# Substitutions in a minibinder against an Sce7726 family protein

The target is an Sce7726 family protein from Actinomycetes, possibly a single domain of it. The site comprises a helix bearing both charged and nonpolar side chains, together with neighboring strands and loops.

Target sequence: MAQQLRDTDIRKVLAADLHARYADDSHTLIRHELGLCAGERRVDVAVINGEMVGYEIKSDVDRLDRLADQAEVYGRVFDRMSIVTTDRYLAEAVAMLPSWWEVLCIRQGREGVSSEQVRAGKPNKGQDPFALAQLLWREEALEELKSRGLARGLSKKRRWVIWHHLAQAVPVAELRGVVRRRLKARREWPFGA

Starting binder, 63 residues: SRVLRITRKFYRDNRHLFTPEEKAEFRRLIAAGPDAPGFIRDIGYLWARVSEAVWAWEQANGR

Predicted complex (target, then binder):
Amino acid sequence: MAQQLRDTDIRKVLAADLHARYADDSHTLIRHELGLCAGERRVDVAVINGEMVGYEIKSDVDRLDRLADQAEVYGRVFDRMSIVTTDRYLAEAVAMLPSWWEVLCIRQGREGVSSEQVRAGKPNKGQDPFALAQLLWREEALEELKSRGLARGLSKKRRWVIWHHLAQAVPVAELRGVVRRRLKARREWPFGA
Amino acid sequence: SRVLRITRKFYRDNRHLFTPEEKAEFRRLIAAGPDAPGFIRDIGYLWARVSEAVWAWEQANGR
């Protein structure tokens, strides 16, 4: 009799695996529920180091109605993506998701819950600089423009204007590094910044 | 059913990227049917094997 795997069951396995993998790497940030699109979307888990890797969980009790839309949004941002799912959704996930996504399958076994890589991931080529810029707080994005001499007239503008200017001013390859650096720096600052 | 529809669509769209052995496996799985033990899992693994060829094709054809 198969026991249903819930989001919390899968998230626990994933988090344990990631923490073990990066146990000796103080330069890796692992974030749950990372906000995208000005907070209107979020990914289940993000790993931020020399790249940004997103993990989306689809448990036995989830629905796949929004998976294609989620994949499109995440593809604007992350360097790599992974679906973390179960036997219930394995065929659908592979068929629906872009071929560059990693596929991890979580199973309840005799010795506990385990993870198997069904398909290795590939690098994402389709990142959107405006979606990347939206990961930054307004003040971070403004500081990046200021350091480049490009903040004239922007200090009182809304974050959408500042994000737009940053995305236009900075090549996407450089912007990827800017975003990773800023997100990792937050981990070292007091809360509320 | 929904899983059969998605499964047949993936095969139809990517049939040119399946090896003869993979086509035979697909036909065996379809013949056994969606109620056969492990159908969704076995289809998923087959798709994962074929998706390497899909990715390679996408790189060669404008990615």

All structures and binding outcomes described here are computed predictions, not measurements.

In the starting design, binder helix 1 meets target Glu92 and Ala95. Binder helix 3 supplies the rest of the interface, extending from target Ala91 and Arg107 past Val118 to Trp100 and Lys122. Each trial makes one substitution in the current lead, the best binder up to that point, and is compared with it.

## Trial 1: Ile40Asn

The prediction is that Ile40Asn greatly strengthens binding. On binder helix 3, isoleucine only grazes target Asp87, Arg88, Leu90 and Ala91. Asparagine rests against Arg88 and hydrogen-bonds to its backbone, while binder Arg2 gains a salt bridge to target Asp65. The new side chain may fit this end of the target helix more comfortably. Asn40 is carried forward.

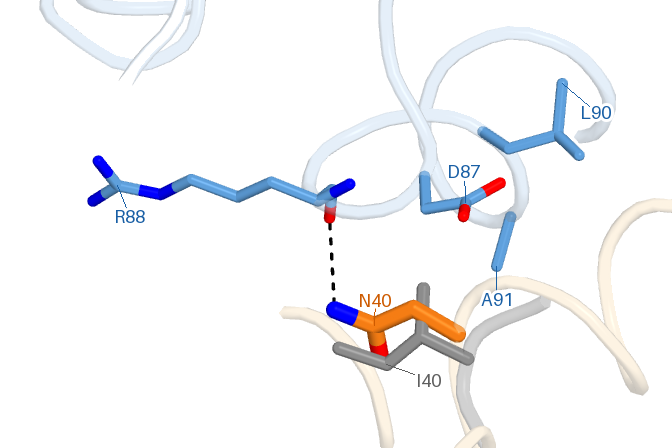
Ile40Asn is shown with the old side chain in gray, the new one in orange, and target Asp87, Arg88, Leu90 and Ala91 in blue. Here and below, any dashes link polar atoms that lie close in one sampled model; only those that persist from model to model count as bonds in the text.

## Trial 2: Ile6Lys

Modeling suggests that, with Ile6Lys, the binder loses affinity. On binder helix 1, isoleucine lies against target Glu92 and Met96. Lysine keeps the Glu92 contact and adds a salt bridge to it, but no longer touches Met96. An exposed charge pair apparently does not repay the lost nonpolar packing, and Ile6 stays.

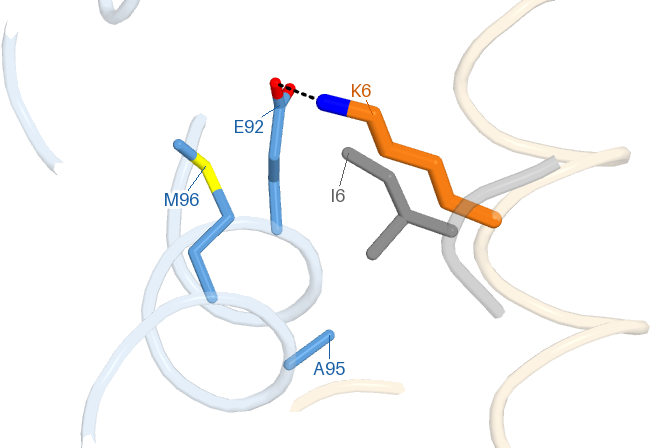
Ile6Lys is shown beside target Glu92, Ala95 and Met96.

## Trial 3: Ile6Thr

Ile6Thr is expected to lower affinity. Threonine is branched like isoleucine but smaller and more polar, and it reaches only target Glu92. Binder Asn40 also loses its packing against target Arg88. Both replacements at position 6 give up target Met96, which suggests that this hydrophobic contact matters. Ile6 is retained.

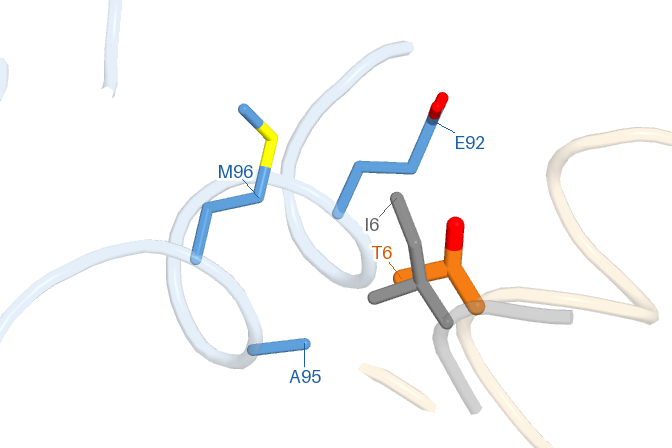
Ile6Thr is shown beside target Glu92, Ala95 and Met96.

## Trial 4: Asn40Leu

If Asn40Leu is made, the variant is predicted to bind about as well as the current lead. Leucine still rests against target Arg88 but cannot form the side-chain hydrogen bond, so that bond appears dispensable. Asparagine and leucine both branch farther from the backbone than isoleucine does, and this shape may count for more than polarity. Asn40 stays.

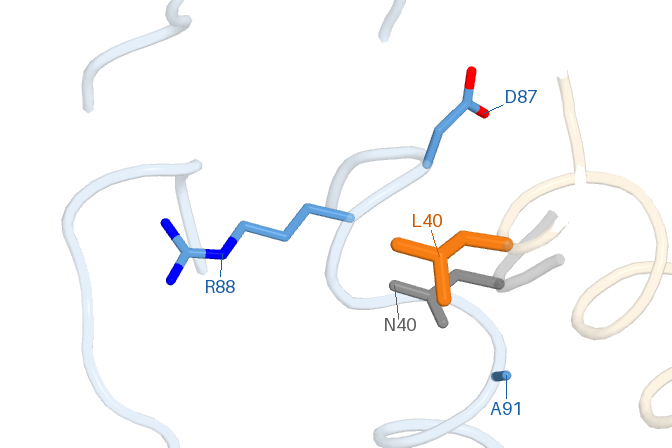
Asn40Leu is shown with target Asp87, Arg88 and Ala91.

## Trial 5: Arg41Tyr

The prediction is that Arg41Tyr greatly weakens binding. On binder helix 3, arginine contacts target Asp87 and the likewise positive Arg107. Tyrosine keeps these neighbors and adds Leu90, Cys105 and a hydrogen bond to Glu116. However, binder Asn40 loses its hold on target Arg88, and binder Arg2 its salt bridge to target Asp65. Accommodating the ring may shift the binder at the expense of contacts elsewhere. Arg41 is kept.

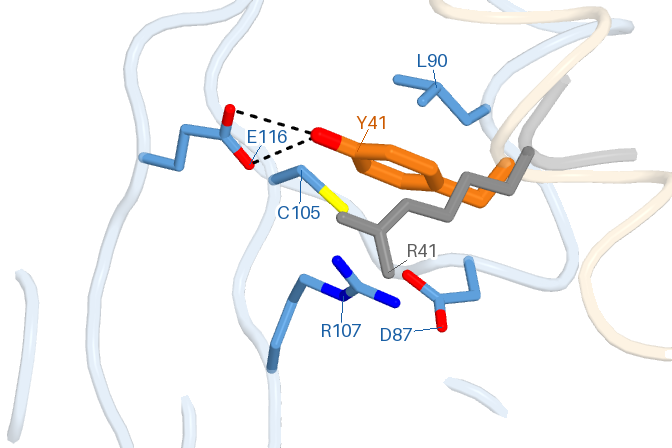
Arg41Tyr is shown among target Asp87, Leu90, Cys105, Arg107 and Glu116.

## Trial 6: Glu52Pro

Modeling suggests that, with Glu52Pro, the binder loses much of its affinity. Glutamate on binder helix 3 forms a salt bridge with target Lys122, whereas the variant cannot be placed reliably on the target. Proline removes the charge and tends to disrupt helices, and either effect could contribute. Glu52 stays.

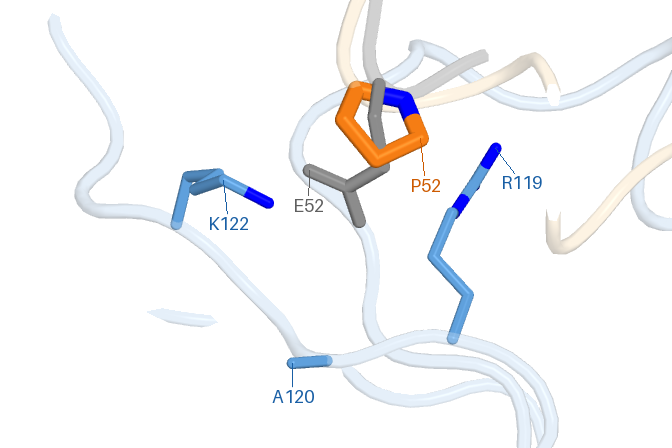
Glu52Pro is laid onto the earlier design's pose, beside target Arg119, Ala120 and Lys122.

## Trial 7: Arg41Gln

Arg41Gln is expected to leave affinity about the same. Glutamine keeps the contact with target Asp87 and removes the positive charge near Arg107. Packing against Arg107 is lost, as is that of binder Asn40 against target Arg88 and binder Tyr45 against target Leu90. Reduced repulsion may offset the looser fit. The current lead is unchanged.

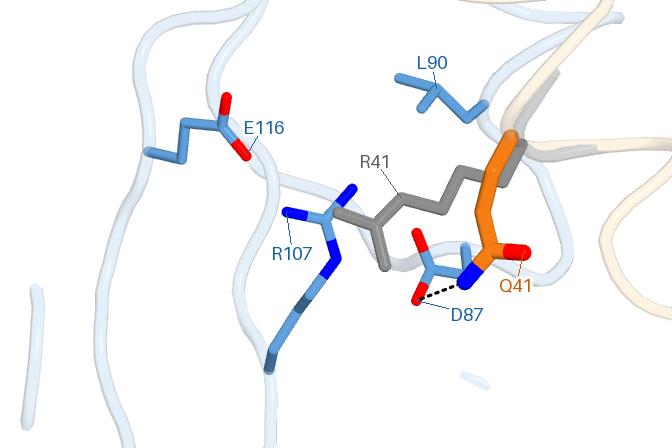
Arg41Gln is shown with target Asp87, Leu90, Arg107 and Glu116.

## Trial 8: Glu52Met

If Glu52Met is made, the current lead is predicted to remain by far the better binder. Methionine cannot form glutamate's salt bridge to target Lys122, and no dependable bound structure emerges. Because methionine suits helices, the lost negative charge is the simplest explanation covering both it and proline. Glu52 is retained.

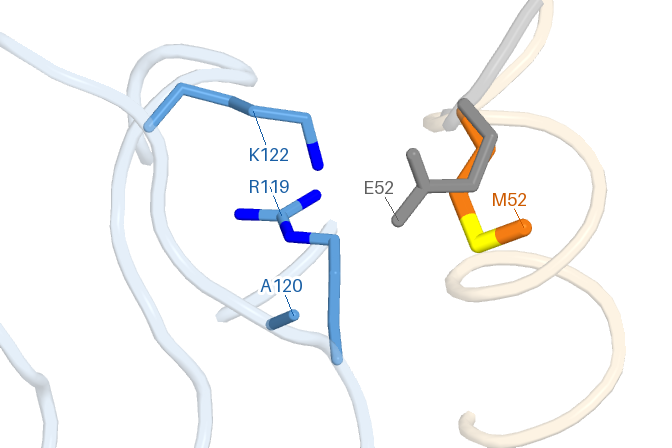
Glu52Met is shown beside target Arg119, Ala120 and Lys122.

## Trial 9: Gly44Ile

The prediction is that Gly44Ile sharply weakens binding. Glycine on binder helix 3 lightly brushes target Leu90, Ala91, Val94 and Val118. The variant's placement is uncertain, but a branched side chain plausibly has no room where the helix passes over this patch. Sparse contacts need not mean empty space. Gly44 stays.

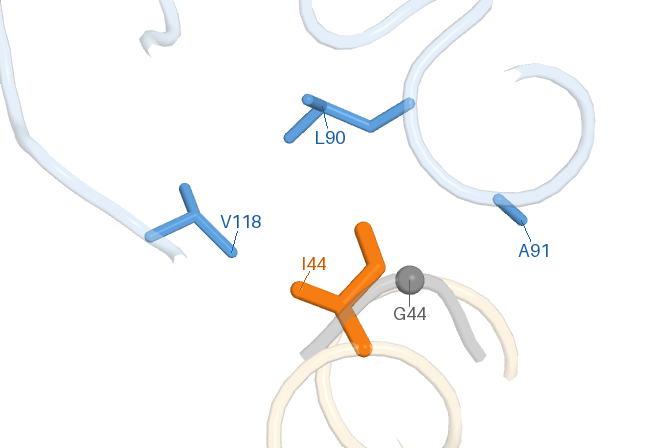
Gly44Ile is shown with target Leu90, Ala91 and Val118.

## Trial 10: Val54Tyr

Modeling suggests that, with Val54Tyr, affinity falls steeply. Valine on binder helix 3 makes only glancing contact with target Ser99, and the variant with the larger, aromatic tyrosine has no trustworthy binding orientation. The contacts do not explain so large a loss. Val54 is kept.

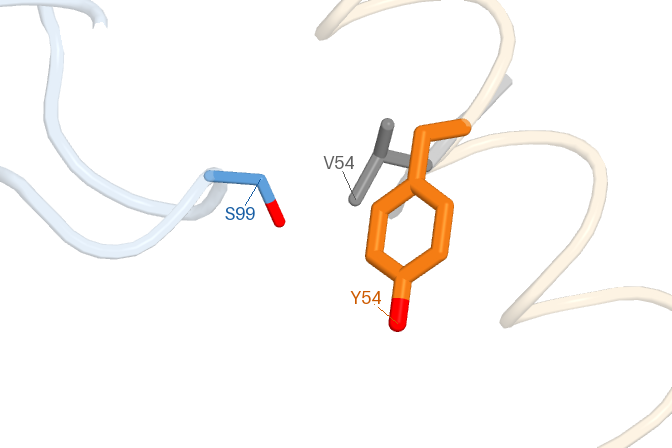
Val54Tyr is shown near target Ser99.

## Trial 11: Tyr45Lys

Tyr45Lys is expected to lower affinity. On binder helix 3, tyrosine lies across target Leu90, Arg107, Glu116 and Val118, hydrogen-bonding to Arg107 and Glu116. Lysine trades this network for a salt bridge to Glu116 and brings a like charge close to Arg107. Binder Arg2 also loses its pairing with target Asp65. This mixed surface seems to prefer a neutral ring with a polar tip, and Tyr45 stays.

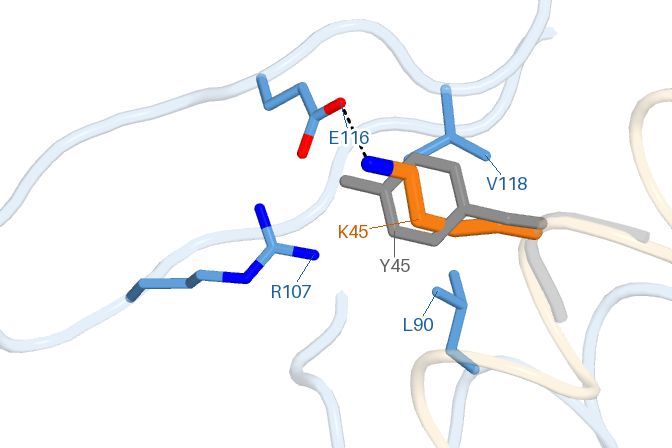
Tyr45Lys is shown among target Leu90, Arg107, Glu116 and Val118.

## Trial 12: Ala48Trp

If Ala48Trp is made, the current lead is predicted to remain much the stronger binder. The alanine methyl group on binder helix 3 sits against target Val118. The variant yields no reliable complex, probably because tryptophan is too bulky for so close an approach. Ala48 is retained.

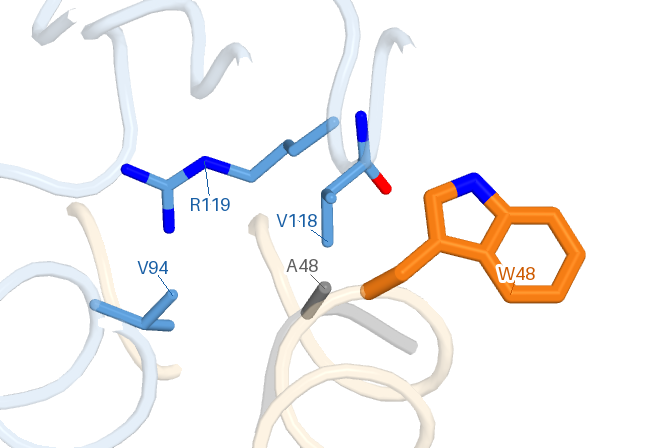
Ala48Trp is laid onto the earlier design's pose, beside target Val94, Val118 and Arg119.

## Trial 13: Val54Glu

The prediction is that Val54Glu greatly weakens binding. The variant's position on the target is unresolved, and valine's marginal contact with target Ser99 again offers little explanation. Since tyrosine and glutamate both fare poorly, a compact nonpolar residue here may support the binder's own fold. Val54 stays.

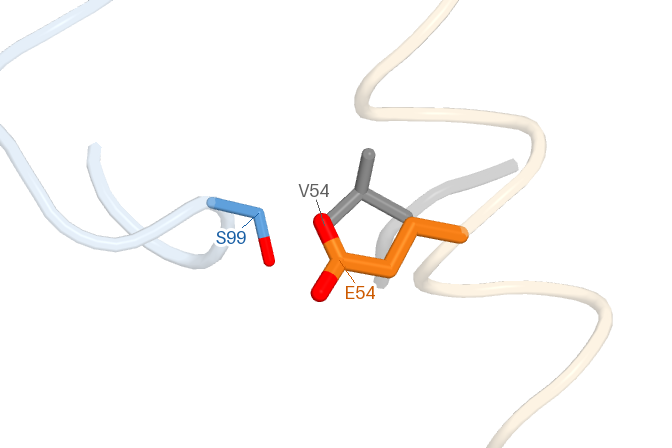
Val54Glu is shown near target Ser99.

## Trial 14: Arg2Val

Modeling suggests that, with Arg2Val, the binder suffers a large loss of affinity. Arginine on binder helix 1 forms salt bridges with target Asp65 and Glu92. Valine has neither the reach nor the charge for these, and the variant cannot be positioned with confidence. Arg2 probably anchors its helix to these acidic residues, and it is kept.

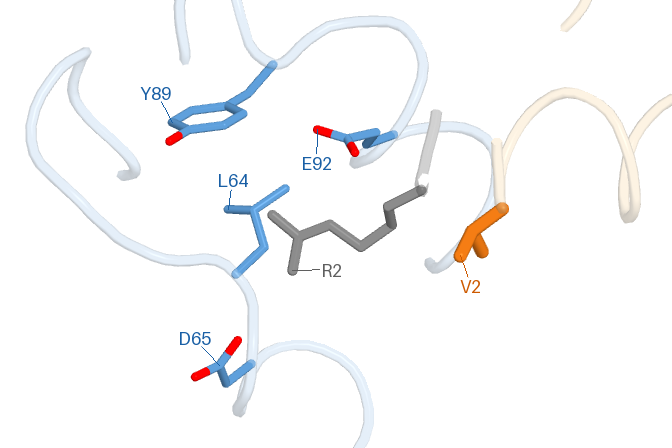
Arg2Val is shown with target Leu64, Asp65, Tyr89 and Glu92.

## Trial 15: Asn14His

Asn14His is expected to leave affinity essentially intact. Neither side chain at this position on binder helix 1 makes lasting contact with the target, consistent with a polar exchange away from the interface. The current lead keeps Asn14.

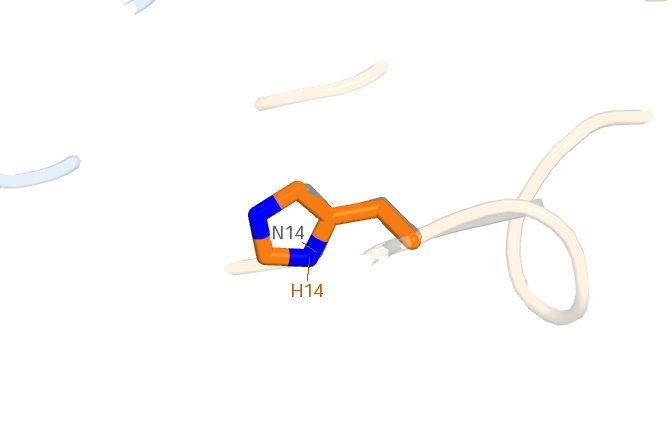
Asn14His is shown with no target residue close enough to be drawn.

## Trial 16: Trp47Leu

If Trp47Leu is made, the variant is predicted to bind far better than the current lead. On binder helix 3, tryptophan covers target Val94 and Ala95, whereas leucine touches only Val94. Binder Ala48 switches from target Val118 to Val94, and binder Ile43 and Tyr45 lose contact with target Ala91 and Leu90, respectively. The contacts alone do not explain the gain, though a smaller hydrophobic side chain may let the helices settle together with less strain. Leu47 is carried forward alongside Asn40.

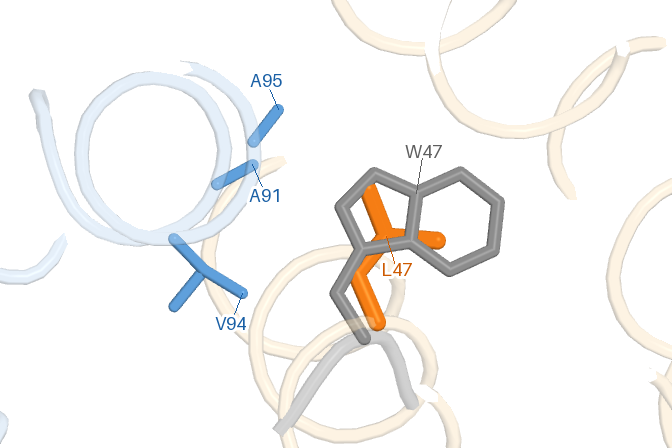
Trp47Leu is shown beside target Ala91, Val94 and Ala95.

## Trial 17: Arg41Glu

The prediction is that Arg41Glu leaves binding roughly unchanged. Glutamate still touches target Asp87 but no longer Arg107, exchanging a like charge near Arg107 for one near Asp87. With oppositely charged neighbors, this position seems to have little charge preference, in agreement with the glutamine result. Arg41 stays.

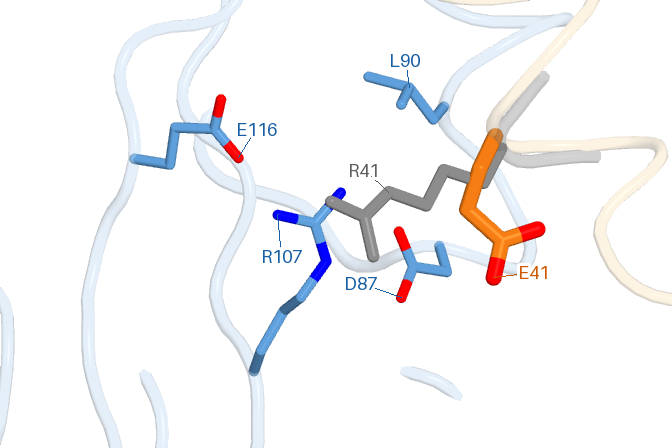
Arg41Glu is shown with target Asp87, Leu90, Arg107 and Glu116.

## Trial 18: Leu47Phe

Modeling suggests that, with Leu47Phe, the binder retains about the same affinity. Phenylalanine reaches target Ala95 as well as Val94. Target Ala91 gains a backbone-to-backbone hydrogen bond with binder Asn40 and packing from binder Ile43, while binder Ala48 returns from target Val94 to Val118. This packing resembles that seen with tryptophan, suggesting that tryptophan's drawback is its bulk. Leu47 is retained.

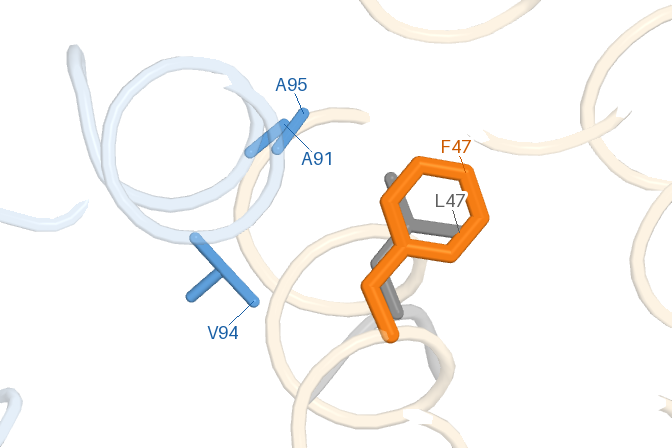
Leu47Phe is shown beside target Ala91, Val94 and Ala95.

## The design with Ile40Asn and Trp47Leu

The best design in the series combines Ile40Asn and Trp47Leu. It is predicted to bind far better than the starting design, and its interface is modeled with confidence.

Final binder: SRVLRITRKFYRDNRHLFTPEEKAEFRRLIAAGPDAPGFNRDIGYLLARVSEAVWAWEQANGR

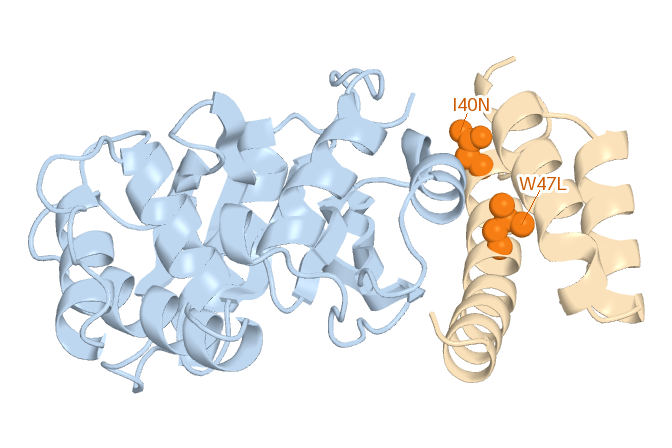
The whole final complex is shown with the target in pale blue, the binder in pale orange, and the side chains that differ from the start as orange spheres.

## What the target wants from a binder

The predictions favor complementary charges on both contacting helices: binder Arg2 by target Asp65 and Glu92, and binder Glu52 by target Lys122. They also favor a hydrophobic residue such as binder Ile6 reaching target Met96, and binder Tyr45 hydrogen-bonding to target Arg107 and Glu116 while covering Val118. Binder Phe10, Ser51, Trp55, Glu58 and Gln59 extend the modeled interface, but no trial tests them.

Along binder helix 3, size and shape appear decisive. The predictions favor asparagine or leucine over isoleucine at position 40, leucine or phenylalanine over tryptophan at 47, and keeping the small Gly44 and Ala48 and the compact Val54. Position 41 accepts arginine, glutamine or glutamate, and position 14 asparagine or histidine.

The changes predicted to cost affinity, and so to be avoided, are loss of charge at binder positions 2 and 52, lysine or threonine at 6, tyrosine at 41, bulk at 44 or 48, lysine at 45, and tyrosine or glutamate at 54.